Substitutions in a minibinder against HI_0804

The target is the uncharacterized Haemophilus influenzae protein HI_0804, possibly a single domain of it: MFTLPYYLPQNLNKCIISESKTLEKNSLIYAQGEKPKEFYFLKQGLVGLYHSLENGKETLTRLYHANEYFGFRTIFSETSYHCSAKVLMEADIVRIFPGNHANFIANNPDFSCYLMKQLSNELLMQNTE

The starting binder has 63 residues: SRITIYDTYVTVGGKTFPILVLVEDNDEGNVKNSVKTDFPLEDVSDEILRRFLQIGDELAALH

Predicted complex (target, then binder):
């Protein structure tokens, strides 16, 4: 965790930003299949994404650590959460409500470009030839 | 920015847990790591998580 926050939630425009909330280990942040209304910034702690398989097994697929955004794919598409998000180490989390997505993007162009780069990196990690 | 992908693993209690670490060194001097895994959630322990964080930080420090 050597990364500095590139963008801080307080610098975002045209959105509602929660005060930081501490969530205990094993807290569910969002469930696979839910329709997103918000996205998240992790100030401290550790969050894991897991996918539930048809046989009931759950696979941990991604870790987010401090100074990362997660759950933001909905800004660029209208898809339900693909995975569940769970607190793996006690976490301080900021919730961000972007409202109308096109309006949010128009008022946060550099941040939106930053998030698109993060999505691009996710694709690289999934394309392990 | 430069992107490097490390395909590695963590061994805990004789079990091997694969991880993939993407390290991004942006042109502004910030280094970031992103961690992807593929193992049963039931096998997750605090020790494994600490090892993941340690490896991510160590790989980022190479940049």
């Amino acid at each position: 965790m050597f990364t500095l926050p590139y963008y801080l939630p307080q610098n975002l425009n045209k959105c509602i930003i929660s005060e930081s909330k501490t969530l205990e280990k094993n807290s569910l942040i969002y469930a696979q299949g839910e329709k997103p209304k918000e996205f998240y910034f992790l100030k401290q702690g550790l969050v894991g994404l897991y996918h539930s398989l048809e046989n009931g097994k759950e696979t941990l697929t991604r870790l987010y650590h401090a100074n990362e955004y997660f759950g933001f794919r909905t800004i660029f598409s209208e898809t339900s959460y693909h995975c569940s998000a769970k607190v793996l180490m006690e976490a301080d989390i900021v919730r961000i409500f972007p409202g109308n997505h096109a309006n949010f993007i128009a008022n946060n162009p550099d941040f939106s470009c930053y998030l698109m780069k993060q999505l691009s990196n996710e694709l690289l990690m999934q394309n392990t030839e | 920015s430069r992107i490097t992908i490390y395909d590695t693993y963590v061994t805990v209690g004789g079990k091997t847990f694969p991880i993939l670490v993407l390290v991004e060194d942006n042109d502004e001097g910030n280094v970031k790591n992103s961690v992807k895994t593929d193992f049963p959630l039931e096998d997750v322990s605090d020790e494994i998580l600490r090892r993941f964080l340690q490896i991510g930080d160590e790989l980022a420090a190479l940049h």

The binder's third strand and the following loop pair with the target backbone between E58 and L63. Its first two strands face the target helix carrying N121, L124 and M125, while its helix covers target L46, L63, L88 and M89. All structures and binding effects here are computed rather than measured, and may be mistaken.

1. Is T37E+P40R predicted to bind less well than the starting design? Binder T37 hydrogen-bonds to the backbone of target L60 and T61, while P40 grazes target E58. Prediction: Yes, far less well, so the start remains the working design. No reliable bound pose emerges. A charge beside target L60, or a loop loosened by losing proline, may upset the strand pairing.

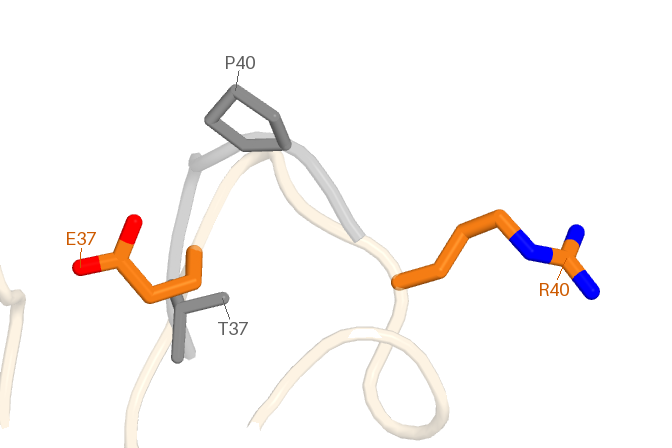
T37E+P40R, with the old binder overlaid on the new pose, old side chains gray and new ones orange; target residues, blue elsewhere, are too distant to draw. Each close-up shows one of several predicted models, with close polar atoms joined by dashes; some don't hold up in repeat predictions, and the text doesn't count them.

2. Would dropping L20R+N30V+L53V from the panel mean missing a better binder? Binder L20, on strand 2, rests on target M125 and T128; N30, on strand 3, grazes target Y6; and helical L53 contacts target L46, H65 and M89. Prediction: Yes, it binds better and becomes the working design. R20 still lies against target M125 and hydrogen-bonds to the backbone of M125 and N127. V30 meets target F2, while V53 retains only target L46. Arginine's long stem and polar tip plausibly suit the end of the target helix, though any of the three substitutions could contribute.

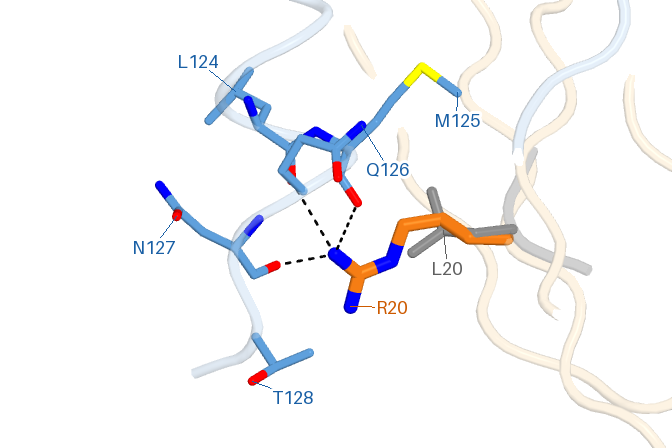
L20R with target residues L124 through T128.

3. In what direction, if any, would T37V+P40G+L41A move binding? Binder T37 contacts target L60 and pairs with T61. In the binder loop, P40 skims target E58, while L41 contacts target Y50 and pairs with E58. Prediction: Sharply downward, and the working design stands. The pose shifts, V37 meets target L63, and the backbone bonds to target T61 and E58 disappear. Losing threonine's hydroxyl or adding a flexible glycine may unsettle this stretch.

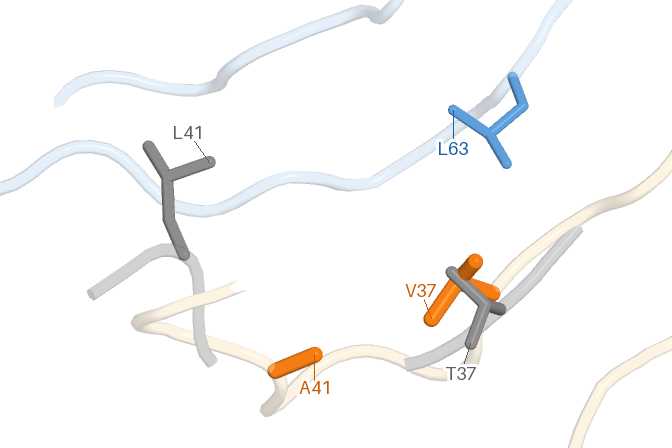
L41A and T37V with target L63, the old binder overlaid on the new pose.

4. Can you tell me how binding shifts, if at all, with E24H+V31F+D38Y? All three binder residues make only glancing contact: E24 with target N121, V31 with target F2 and T3, and D38 with target T59 and L60. Prediction: It shifts far downward, so the mutant is set aside. F31 settles against target Y6, while H24 and Y38 engage little. Binder K32 loses its salt bridge to target E68 and its hydrogen bond to Q118, perhaps displaced by the new ring next door.

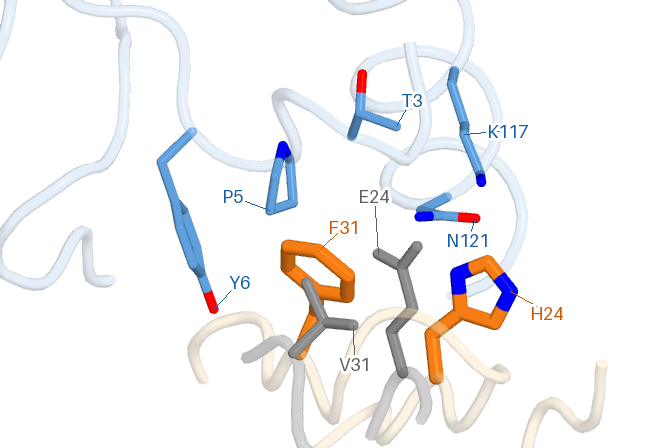
V31F and E24H with target T3, P5, Y6, K117 and N121.

5. Is N26T+S34K+D46M worth pursuing for binding? Binder N26 has no lasting target contact, S34 on strand 3 sits against target M125, and helical D46 forms a salt bridge with target K25. Prediction: No, it binds far worse and is not kept. There is no dependable pose to inspect. Methionine cannot make that salt bridge, and lysine may put an awkward charge against target M125.

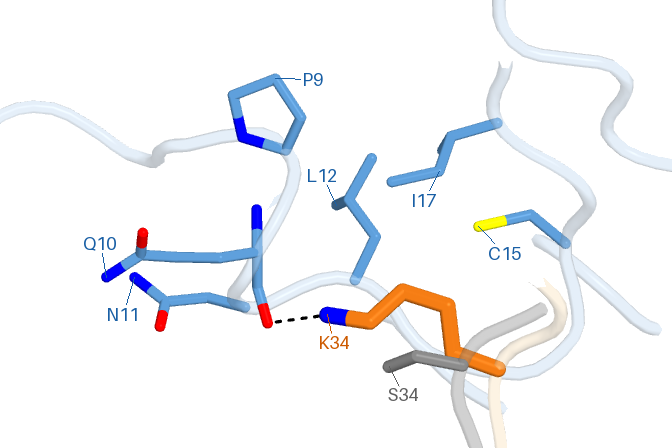
S34K with target P9, Q10, N11, L12, C15 and I17, the old binder overlaid on the new pose.

6. Is S34T+V35E+K36T expected to bind less well than the working design? On binder strand 3, S34 touches target M125, V35 lies against and pairs with target L63, and K36 contacts target M125 and Q126. Prediction: Yes, much less well, and nothing carries forward. The bound arrangement becomes uncertain. Burying glutamate against target L63 is a plausible cost, but it cannot be separated from the effects of the threonines.

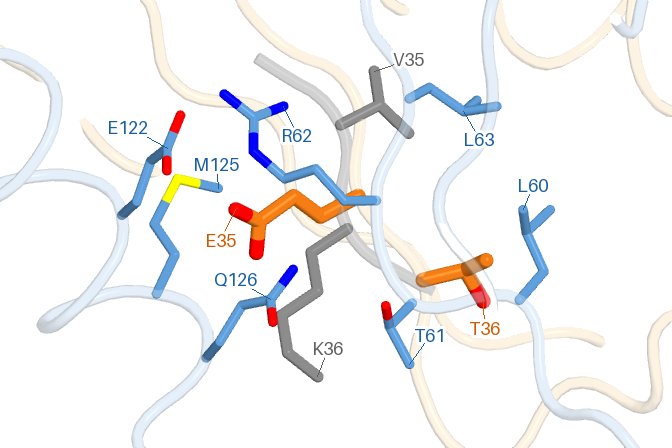
V35E and K36T with target L60 through L63, E122, M125 and Q126.

7. If I leave F39V+F52L out, would I miss a better binder? Binder F39, in the loop, pairs with the backbone of target L60, and helical F52 leans on target L63. Prediction: Yes, it binds better and is the new working design. V39 and L52 preserve those interactions, and binder V44 regains contact with target L60. Smaller hydrophobic side chains may let loop and helix sit more snugly, though neither substitution is tested alone.

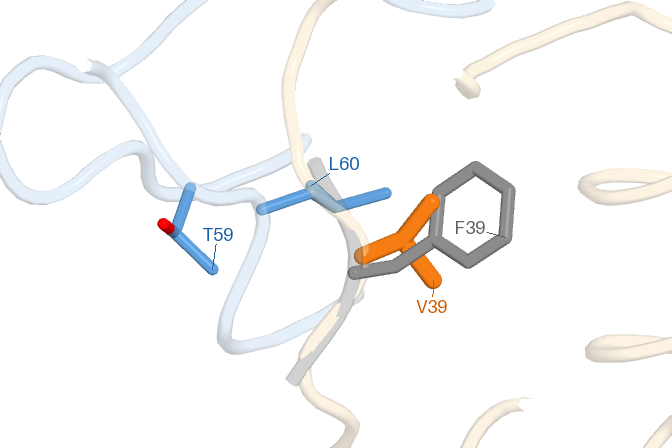
F39V with target T59 and L60.

8. Which way, if any, would N26S+V30A+S34M move binding? Binder N26 brushes target Y6, V30 contacts target T3, and S34 touches target M125. Prediction: It stays about level, and the working design is unchanged. M34 reaches target R62, N121 and E122 as well as M125. However, A30 only skims target T3, and binder E24 loses a salt bridge to target K117, so gains and losses may cancel.

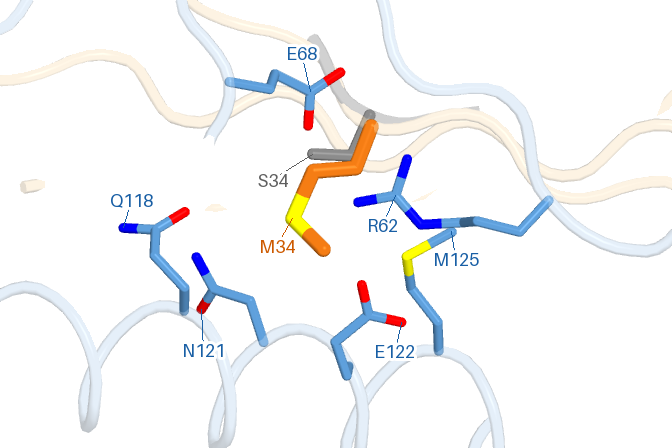
S34M with target R62, E68, Q118, N121, E122 and M125.

9. How does binding shift, if at all, with N33W+L49F+D57L? Binder N33 lightly touches target F2, H65 and E68. On the binder helix, L49 contacts target L88 and D57 grazes target F2. Prediction: It shifts downward, and the mutant is left behind. W33 and L57 lie against target F2, W33 also meets target H65, and F49 adds target L60. Yet binder S1 and E24 lose their bonds to target K117, and E24 its bond to target N121. The added bulk may draw the binder off the target helix.

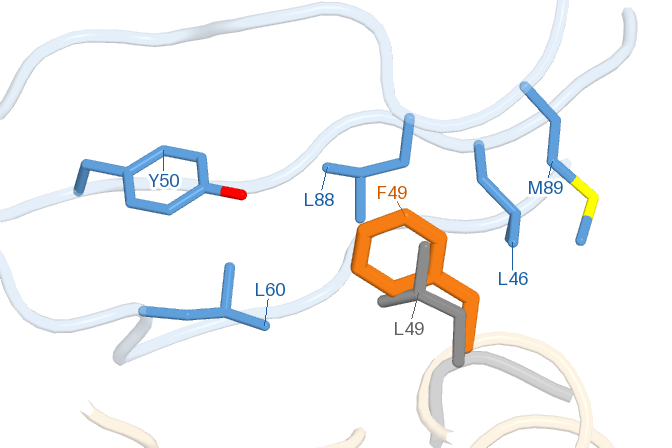
L49F with target L46, Y50, L60, L88 and M89.

10. Is N33P+K36A+L49I worth pursuing? Binder N33 skims target F2, H65 and E68, K36 rests on target M125 and Q126, and L49 on target L88. Prediction: Not for binding, which is about the same, so the working design stays. P33 contacts target F2 and makes a backbone hydrogen bond to target H65, while I49 keeps target L88. A36 makes little contact, suggesting that lysine is dispensable here or that its loss is offset.

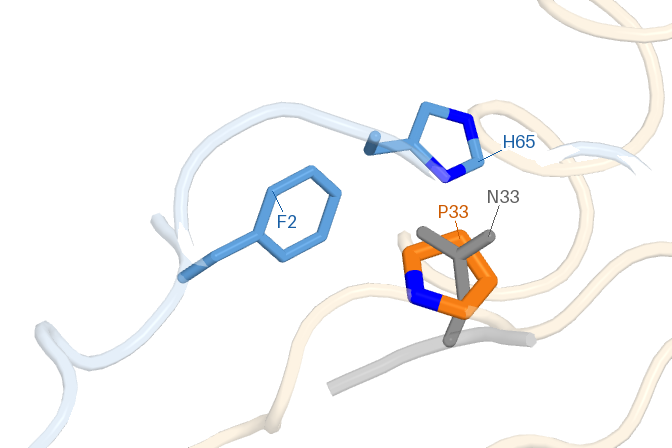
N33P with target F2 and H65.

11. Is N33L+L52W+D57F predicted to bind less well than the working design? Binder N33 and D57 both graze target F2, and L52 sits on target L63. Prediction: Yes, slightly less well, and it is not adopted. L33 and F57 press against target F2, and W52 trades target L63 for L60. The polar bonds to target K117 and N121 again vanish, which may outweigh the added hydrophobic contact.

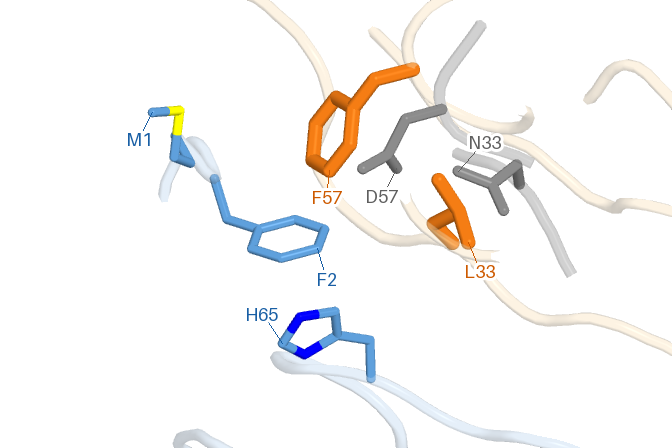
N33L and D57F with target M1, F2 and H65.

12. Would skipping N26S+L41A mean missing a better binder? Binder N26 brushes target Y6, while L41 contacts target Y50 and E58. Prediction: No, it binds about the same, and the working design stands. S26 has no stable target contact, while A41 keeps both of leucine's partners and the backbone bond to target E58. The backbone at binder position 41 seems to matter more than side-chain length.

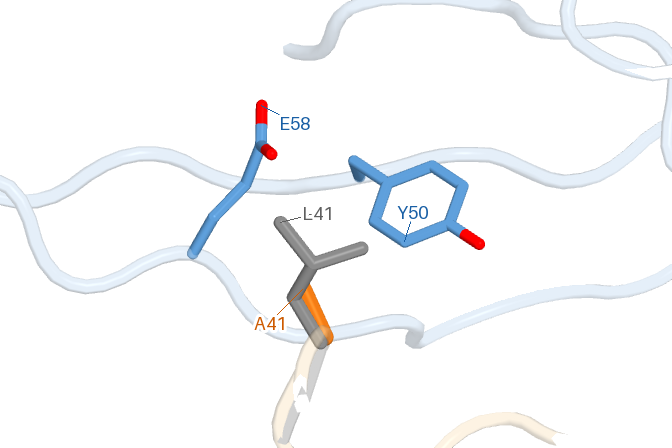
L41A with target Y50 and E58.

13. In what direction, if any, would N26S+D38K+L41A move binding? Binder N26 and L41 start as just described, and D38, in the loop, skims target T59 and L60. Prediction: Slightly upward, making this the working design. K38 lies against target T59, and binder K36 adds contact with target R62. Only D38K distinguishes this mutant from the previous one, so it likely supplies the small gain, perhaps through its longer reach or a more suitable charge near target E58.

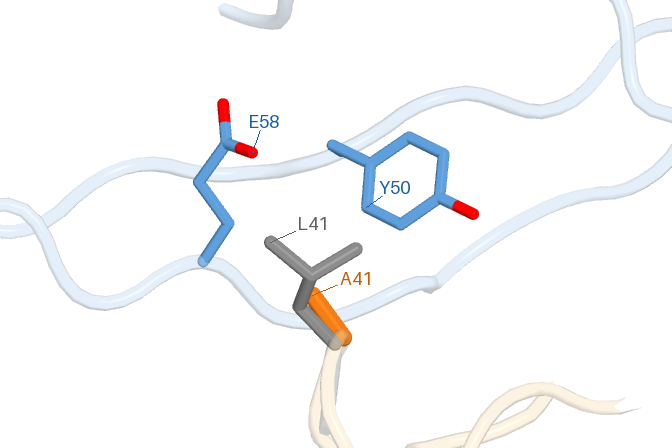
L41A beside target Y50 and E58.

14. Could you tell me how binding shifts, if at all, with D25V+L49I? Binder D25, on strand 2, has no persistent target contact, and L49 touches target L88. Prediction: It hardly shifts, so neither substitution is kept. V25 remains unengaged and I49 retains target L88. Binder K38 loses its contact with target T59 at no evident cost, so that contact alone may not explain lysine's benefit.

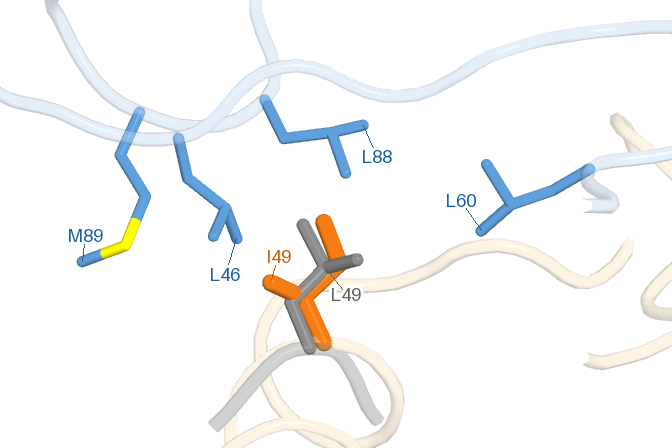
L49I with target L46, L60, L88 and M89.

The best design of the series carries L20R+N26S+N30V+D38K+F39V+L41A+F52L+L53V and is predicted to bind far better than the start: SRITIYDTYVTVGGKTFPIRVLVEDSDEGVVKNSVKTKVPAEDVSDEILRRLVQIGDELAALH

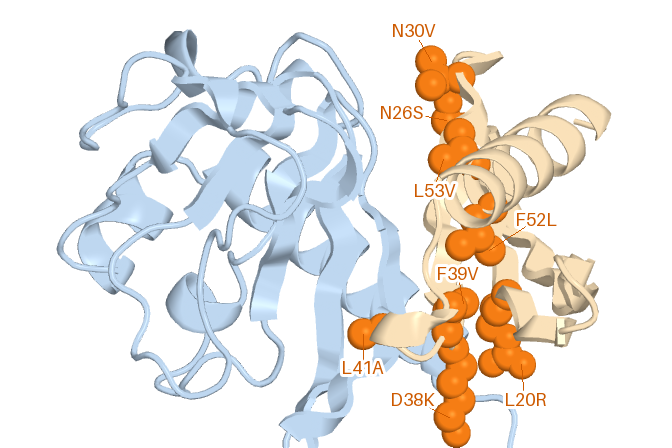
The final complex, with the target pale blue, the binder pale orange and side chains that differ from the start as orange spheres.

What does this target want from a binder? The predictions favor intact backbone pairing from binder positions 35, 37, 39 and 41 to target L63, T61, L60 and E58. They favor keeping binder V35, T37 and P40, although these are only ever changed alongside other residues. Valine suffices at 39 and alanine at 41, and lysine is slightly preferred to aspartate at 38.

Around that core, the favored binder has R20 at the end of the target helix, E24 bonding to target N121, and salt bridges from K32 to target E68 and from D46 to target K25. Modest aliphatic side chains at binder 49, 52 and 53 cover target L88, L63 and L46. The predictions disfavor combinations that put charges at binder 34, 35 or 37, or that add bulky groups toward the target's N-terminus at the expense of polar bonds to its helix.